The target was an ABC-2 type transport system ATP-binding protein from Bacillota.

Target sequence: MIQLVNISKTISNKEVLKNISLELSDGKMYLLNGHNGCGKSMLLRMICGLIKPTDGKLNCSLDYSYGVIIETPAFMENETAMYNMKYLAAIKNKISKDEIYEALKLVNLYDQRNSKVKTYSLGMRQRLGICQAIMENPDVLLLDEPFNALDEDNYKTVFDI

Starting minibinder sequence: MRLVRYEDDSPLTREAIDEILELIAEHADDDPDDVIARLFELFDEHGLLTSRFAYQFLLHYMIAKGGKPYEADDGRFAFPRPDDDQ

Computed backbone of the complex, before any changes:
Amino acid sequence: MIQLVNISKTISNKEVLKNISLELSDGKMYLLNGHNGCGKSMLLRMICGLIKPTDGKLNCSLDYSYGVIIETPAFMENETAMYNMKYLAAIKNKISKDEIYEALKLVNLYDQRNSKVKTYSLGMRQRLGICQAIMENPDVLLLDEPFNALDEDNYKTVFDI
Amino acid sequence: MRLVRYEDDSPLTREAIDEILELIAEHADDDPDDVIARLFELFDEHGLLTSRFAYQFLLHYMIAKGGKPYEADDGRFAFPRPDDDQ
């Protein structure tokens, strides 16, 4: 369980989050609706430990691992999809080439894995972003605007614990 | 102090990636903040301090390993330069 207790965040004298209290239970998916704005991104960054609240507390019952899409993923355009996944996976150095293949299959990109990313459609790049987020089998998925390129009015954030 | 920011799309070369990954492997048991400081120096040597890909790499590293980012004025996180805290 991930618990936010009266979370507030102020950045450059602007209050981005004000008194946010949430409980995120294991095995559930949550949808955060709203306008384009830094509040949602700040909340996701706070949950995965990239920033701290100005006030309030974040409590985690477990040491969760996270897969994230917080900003539009950047891929090296002149490299293959497989190369891009391999160097990101090397940070933890915990998953095999075959595990990367299985993640690519889940997003229907396995057959294009050796094509350079510059040849990918926008939808294929979005699926590659999802691939990088899921390939380590994280406990929690934090997806900020995962459909932004497909629907300009669809600014949704998805949690999946 | 002013921090690493994404300002351009300069790619990580394969040479830079090899050095980055070797550094991480060499210091796998070290404090993540010490590794981040070394990564900052390596990015500076390759002219990557403003690269979107270097910024994104640090993001993935911190999610995986930890570390203490500094907040930029625009609400994105950033990292101190090695000698700015003195």

All structures and outcomes here were predicted by computer, and none was confirmed by experiment.

The first mutant made the binder substitutions L12->F and L21->F. L12, in a loop, lay against target M76, and L21, in helix 1, against target A90. The binder carrying both was predicted to underperform the starting design, which remained the running best. F12 still met target M76 and F21 reached Y87 as well as A90, but binder G75 lost its backbone hydrogen bond to target R45. The extra bulk may have disturbed the fit elsewhere.

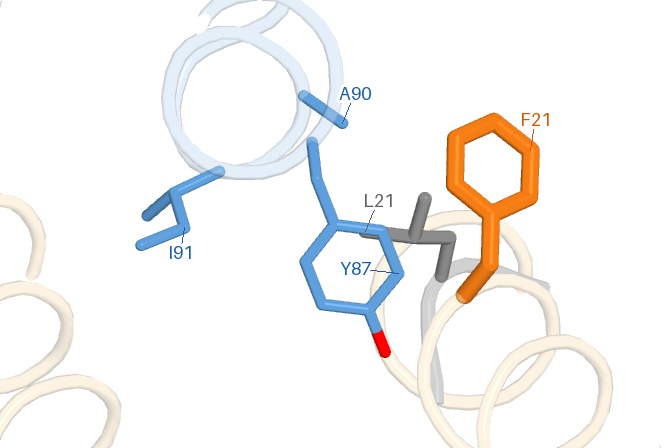
L21->F beside target Y87, A90 and I91, with the old side chain gray, the new one orange and target residues blue. Throughout, dashed lines are the polar contacts of just the one model drawn; only those that persist from model to model count as bonds in the text.

L12->K and M62->K put lysines at the loop contact with target M76 and a helix 3 contact with target L50. Under this mutant, interaction was predicted to be disfavoured. K62 stayed against L50, but K12 found no stable partner, and binder Q56 lost its hydrogen bond to the target A74 backbone. Both target side chains were nonpolar, so either lysine could have been a poor match.

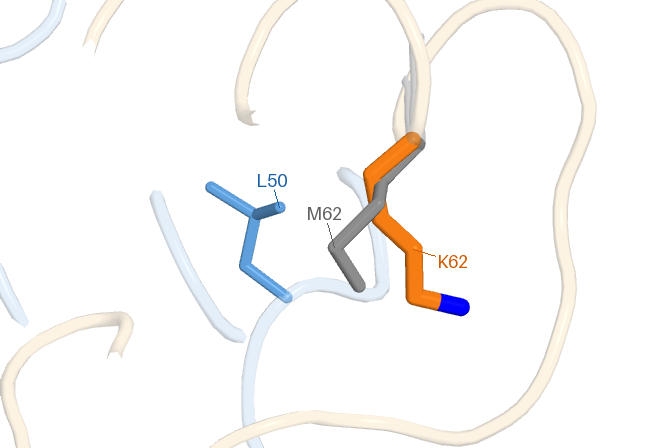
M62->K beside target L50.

L21->V and I24->V shortened two helix 1 side chains, of which L21 had rested on target A90 and I24 had grazed target I91. What the pair did was reduce predicted binding. V24 settled against I91, while V21 only skimmed target Y87 and A90. Binder F53 also left target A74 and F75, suggesting that small changes in helix 1 could alter how helix 3 sat.

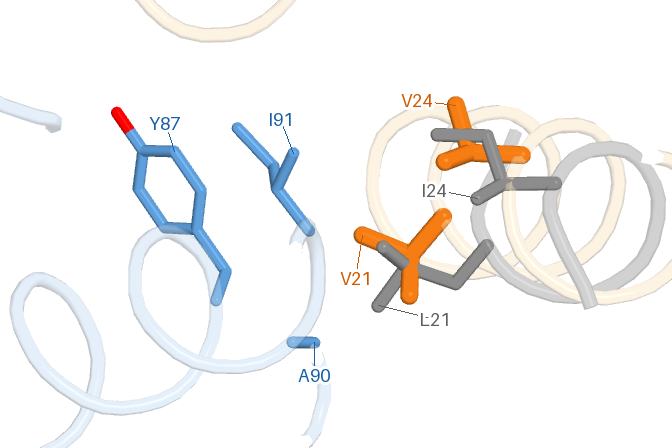
L21->V and I24->V near target Y87, A90 and I91.

In helix 3, Y55->I and F57->E replaced a tyrosine that brushed target E71 and a phenylalanine seated on target Y87 and I91. Placed in the running best, they seemed highly unfavourable to modelled binding. The binder could not be positioned reliably, so its new contacts were unknown. Burying a carboxylate on a hydrophobic patch is usually costly, though the two substitutions were not separated.

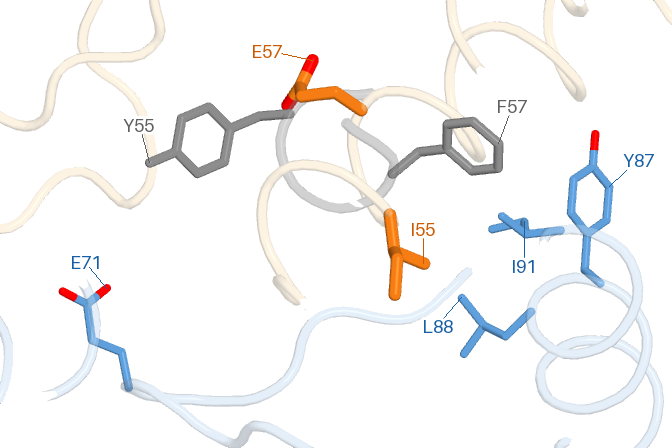
F57->E and Y55->I with target E71, Y87, L88 and I91.

The next mutant combined Y61->A in helix 3 with R76->M in a loop. The old residues made only light contact, Y61 with target I91 and R76 with target R45 and E71. This binder was predicted to fall far short of the running best, and its placement was uncertain. Such faint contacts did not explain the loss; either residue might have supported the binder's own fold.

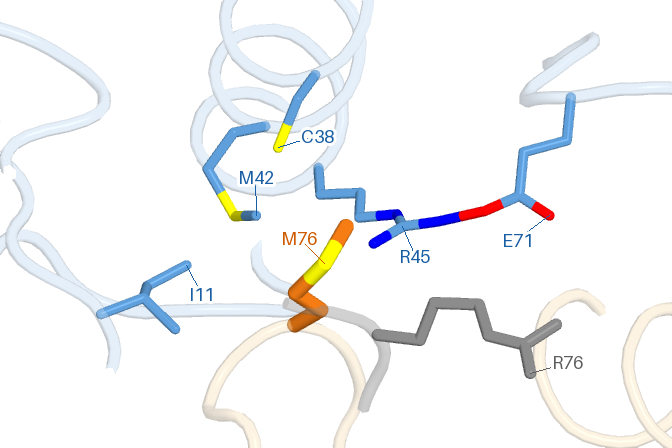
R76->M among target I11, C38, M42, R45 and E71.

R14->P and I17->Y both fell in helix 1. R14 had formed a salt bridge with target E79 and leaned on Y83, while I17 had touched target M76, Y83 and Y87. With these substitutions, the computed interaction was strongly disfavoured. P14 made no lasting contact, and Y17 hardly reached the two target tyrosines. Proline could have distorted the helix besides removing the charge, and the new ring may have fitted poorly.

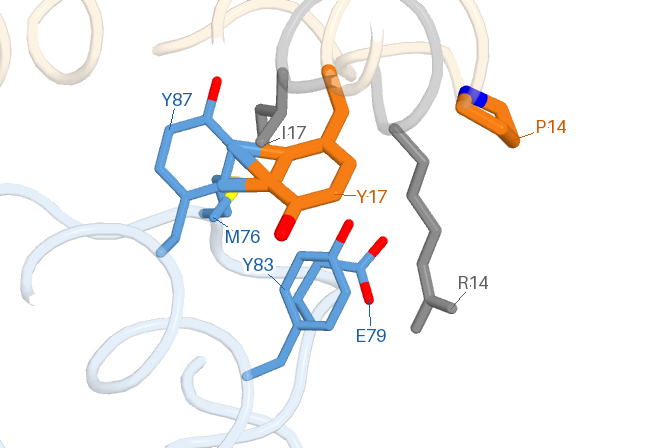
I17->Y and R14->P facing target M76, E79, Y83 and Y87.

L59->E changed a helix 3 leucine lying on target L50, and A72->G a loop residue with no regular partner. Their effect was to boost predicted binding, and this mutant became the running best. E59 kept the L50 contact and added a salt bridge to target R45, while G72 brushed target I11. Glutamate plausibly suited a spot where nonpolar surface bordered a positive charge, although a more flexible loop may also have contributed.

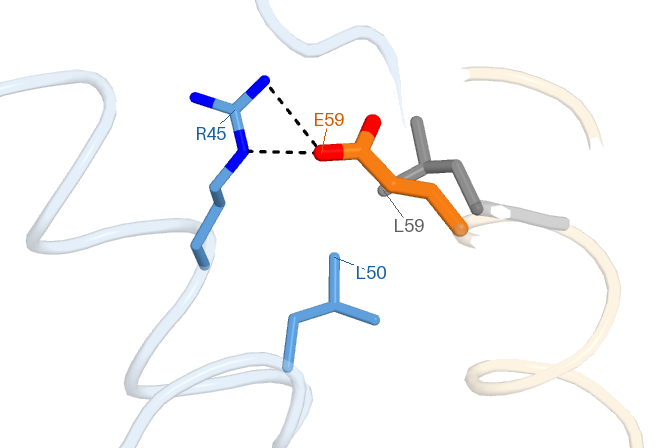
L59->E beside target R45 and L50.

On that new background came I17->A and I24->L in helix 1, where I17 lay against target Y83 and Y87 and I24 just reached target I91. The pair appeared unfavourable to predicted binding. A17 retained only Y87, and L24 pressed on I91. Elsewhere, binder L21 left target A90, and binder D73 lost a backbone hydrogen bond with target S12. These losses may have outweighed the contacts gained.

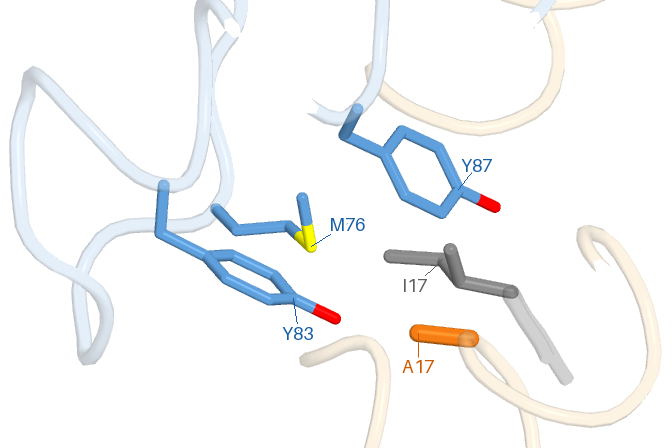
I17->A near target M76, Y83 and Y87.

L21->E and D73->E followed. L21 in helix 1 had touched target Y87 and A90, and loop residue D73 had hydrogen-bonded through its backbone to target S12. The binder carrying both was predicted to outperform the running best and took its place. E21 stayed on Y87, while E73 only grazed S12. Binder I17 and I20 gained interactions with target Y87, and binder R52 hydrogen-bonded to the target T72 backbone. The benefit may therefore have come from neighbouring contacts, since neither glutamate added one itself.

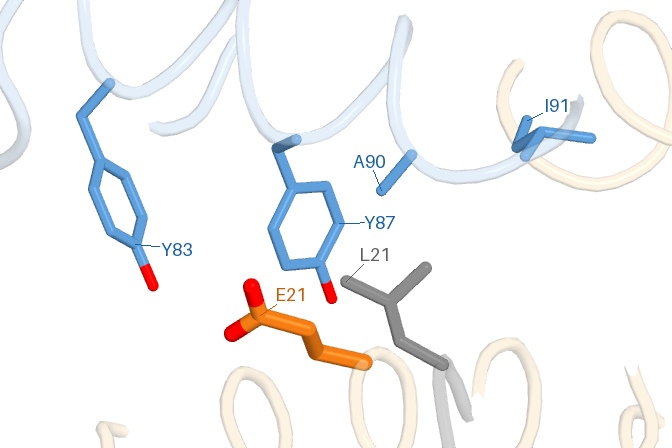
L21->E with target Y83, Y87, A90 and I91.

Y6->E, at a loop position without a steady target contact, was paired with I17->A. By now I17 touched target M76, Y83 and Y87, and its backbone hydrogen-bonded to Y87. Under this mutant, predicted interaction was essentially unaffected, and the running best was kept. A17 preserved both interactions with Y87, and binder R14 regained target Y83, perhaps compensating for the smaller side chain.

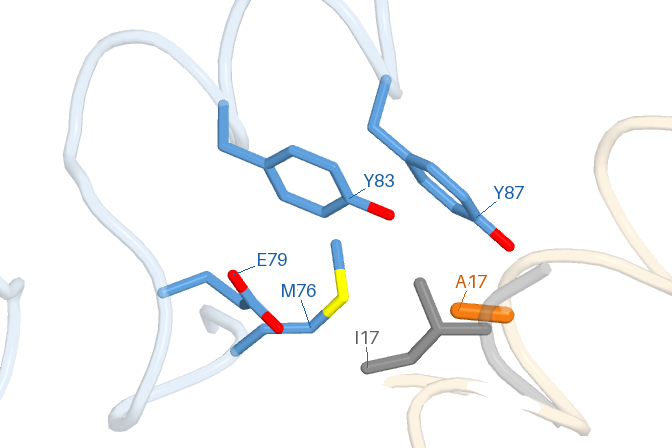
I17->A facing target M76, E79, Y83 and Y87.

I17->A was then combined with L12->V, which shortened the loop residue resting on target M76. These substitutions basically left modelled binding as it was and were not carried forward. V12 still reached M76, A17 held on to target Y87, and binder R14 again met target Y83. A backbone hydrogen bond needs no particular side chain, which may explain why alanine was tolerated on this background.

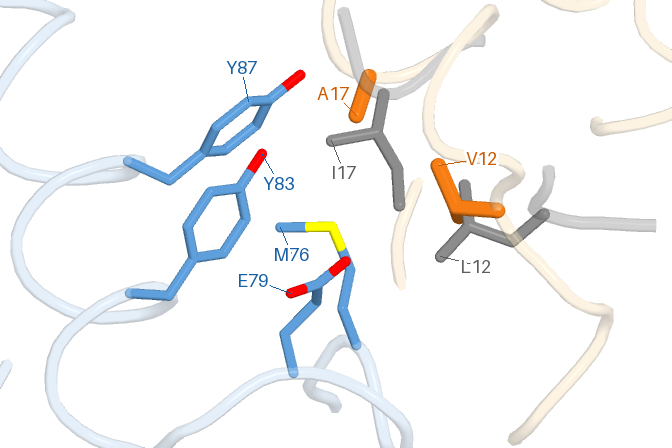
I17->A and L12->V with target M76, E79, Y83 and Y87.

F53->Y added a hydroxyl to a helix 3 ring nestled among target A74, F75, M76 and Y87, while E73->S changed a loop residue that skimmed target S12. In the running best, they seemed very unfavourable to predicted binding. No dependable binding geometry emerged. The largely nonpolar pocket may have lacked room or a partner for the hydroxyl, but a role for S73 could not be excluded.

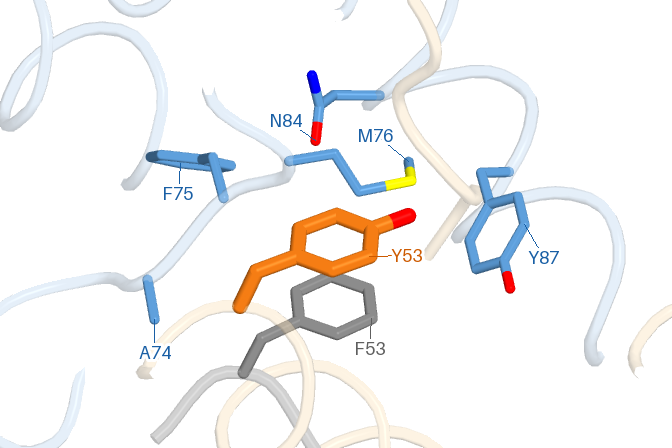
F53->Y laid onto the earlier design's pose, with target A74, F75, M76, N84 and Y87.

F53->Y, in the same pocket, was also tried with E59->R, which reversed the charge paired with target R45. The resulting binder was predicted to underperform the running best by a wide margin and could not be placed with confidence. Both tyrosine mutants had now fared badly, consistent with a tight pocket, though repulsion from R45 offered another explanation here.

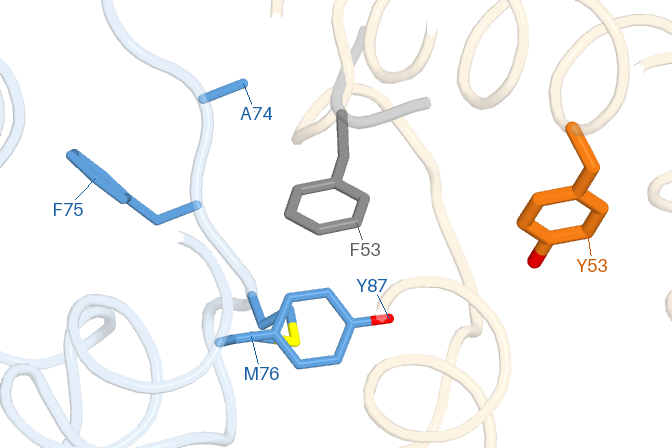
F53->Y overlaid on the earlier design's pose, beside target A74, F75, M76 and Y87.

E21->S trimmed a helix 1 contact with target Y87. Its partner, Q56->N, shortened a helix 3 residue that lay on target P73 and A74 and hydrogen-bonded to the backbone of T72 and A74. The computed interaction was little affected, so the running best stood. S21 made only slight contact with Y87, while N56 kept its packing and hydrogen bond at A74. An amide reaching that one backbone site was apparently enough.

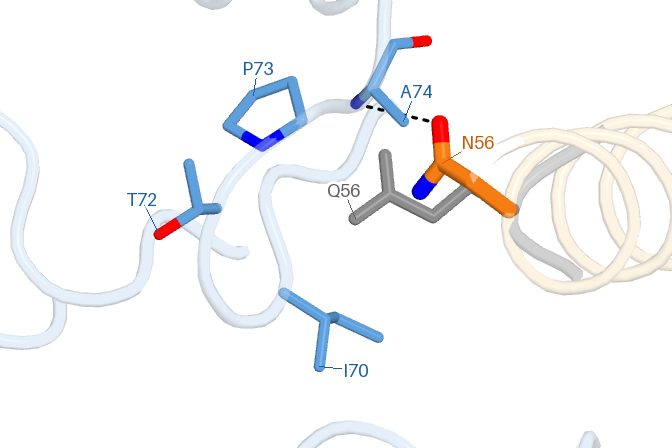
Q56->N near target I70, T72, P73 and A74.

Another mutant joined I17->A, at the contact with target M76, Y83 and Y87, to E59->R, at the contact with target R45 and L50. What this did was sharply reduce predicted binding. A17 kept its hold on Y87. R59 touched target L50 and I70 and formed a salt bridge with target E71, but brought its positive charge close to R45. Since I17->A had been tolerated twice on this background, repulsion was a likely cause, although E59->R was never tested alone.

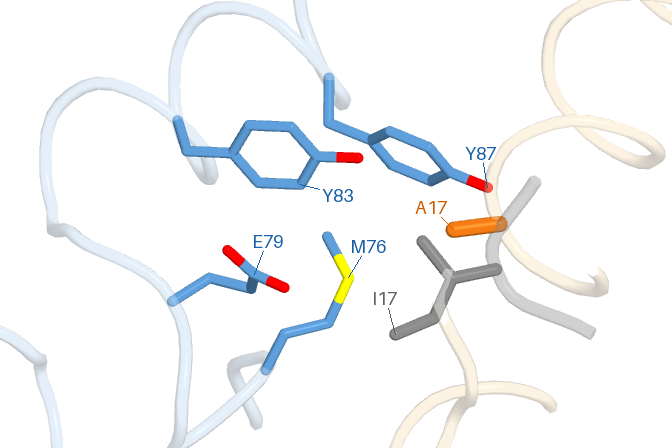
I17->A alongside target M76, E79, Y83 and Y87.

I24->L altered a helix 1 residue grazing target A90 and I91, and I63->E a helix 3 residue set among target C48, L50, Y66 and V68. Together they appeared strongly unfavourable to modelled binding, leaving no trustworthy arrangement of the complex. A charge in that hydrophobic cluster would probably be costly, though I24->L had also featured in an earlier mutant that fared worse.

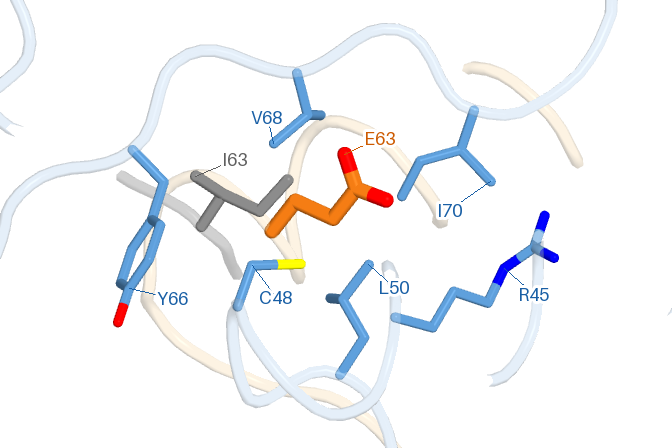
I63->E laid onto the earlier design's pose, with target R45, C48, L50, Y66, V68 and I70.

A16->K and E71->W changed helix 1 and a loop, respectively. A16 had brushed target Y87, while binder E71 had formed a salt bridge with target K9, rested on I51 and hydrogen-bonded to the K52 backbone. The binder carrying them was predicted to do far worse than the running best, and it shifted on the target. K16 had no stable contact, and W71 lay against target M42, R45 and I51. Losing the glutamate's polar anchors may have allowed the shift, though K16 could also have mattered.

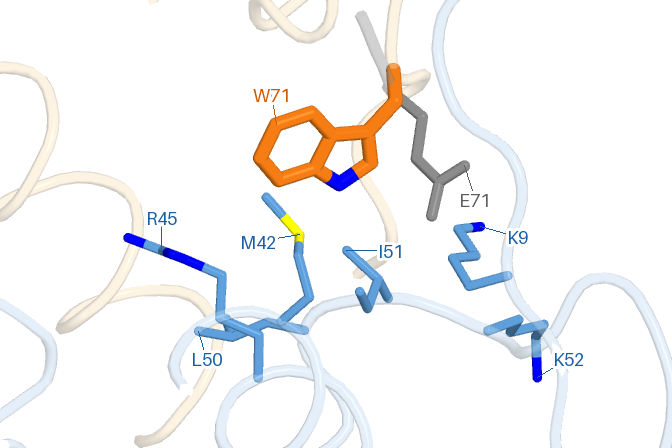
E71->W among target K9, M42, R45, L50, I51 and K52.

I17->A was next paired with Q56->E. I17 had met target M76, Y83 and Y87, and Q56 had hydrogen-bonded to the target backbone at T72 and A74. Under this mutant, predicted interaction was heavily disfavoured, and the binder's position was unresolved. Unlike glutamine or asparagine, charged glutamate cannot donate a side-chain hydrogen bond to a backbone carbonyl. That offered a plausible reason, although the substitution was not isolated.

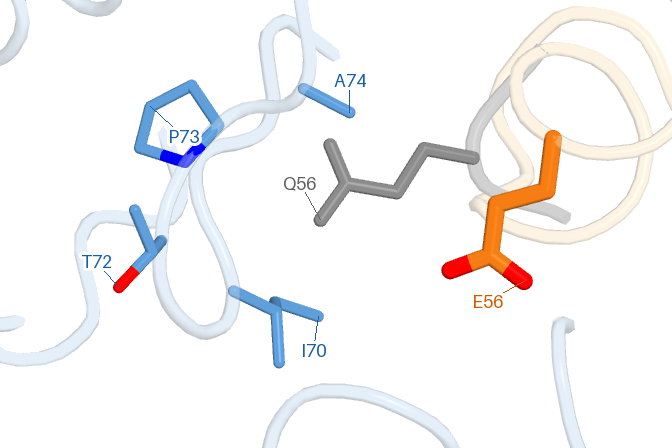
Q56->E overlaid on the earlier design's pose, near target I70, T72, P73 and A74.

The best design overall carried L21->E, L59->E, A72->G and D73->E. It was predicted to bind far better than the starting design, with a confidently modelled interface.

Final sequence: MRLVRYEDDSPLTREAIDEIEELIAEHADDDPDDVIARLFELFDEHGLLTSRFAYQFLEHYMIAKGGKPYEGEDGRFAFPRPDDDQ

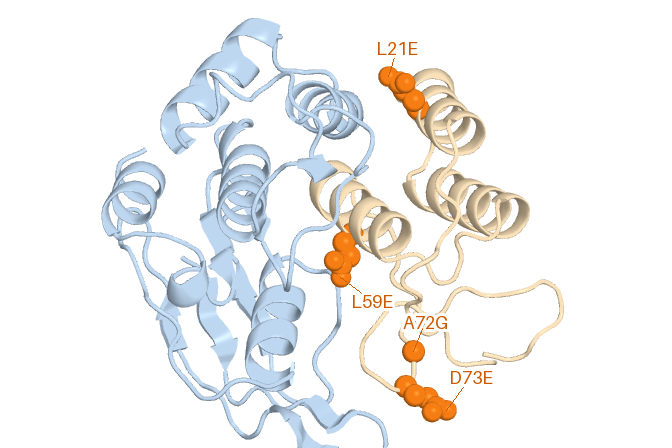
The whole final complex, with the target pale blue, the binder pale orange and side chains that differ from the start as orange spheres.

The predictions favoured a binder whose helix 3 supplied a hydrophobic core: phenylalanine at 53 against target A74, F75, M76 and Y87, phenylalanine at 57 against target Y87, L88 and I91, and isoleucine at 63 against target C48, L50, Y66 and V68. Around it they favoured matched polar groups, namely an amide at binder position 56 for the target A74 backbone, glutamate at 59 for target R45 and glutamate at 71 for target K9. The best design also kept R14 opposite target E79 and a nonpolar residue at 12 on target M76. Binder positions 17 and 21 were more forgiving, accepting alanine and serine, respectively, in some combinations.

The predictions argued against acids at binder positions 56, 57 and 63, arginine at 59, tyrosine at 53, proline at 14 and tryptophan at 71, and against replacing Y61 and R76 together. Because every mutant carried two substitutions, these preferences for single positions remained inferences.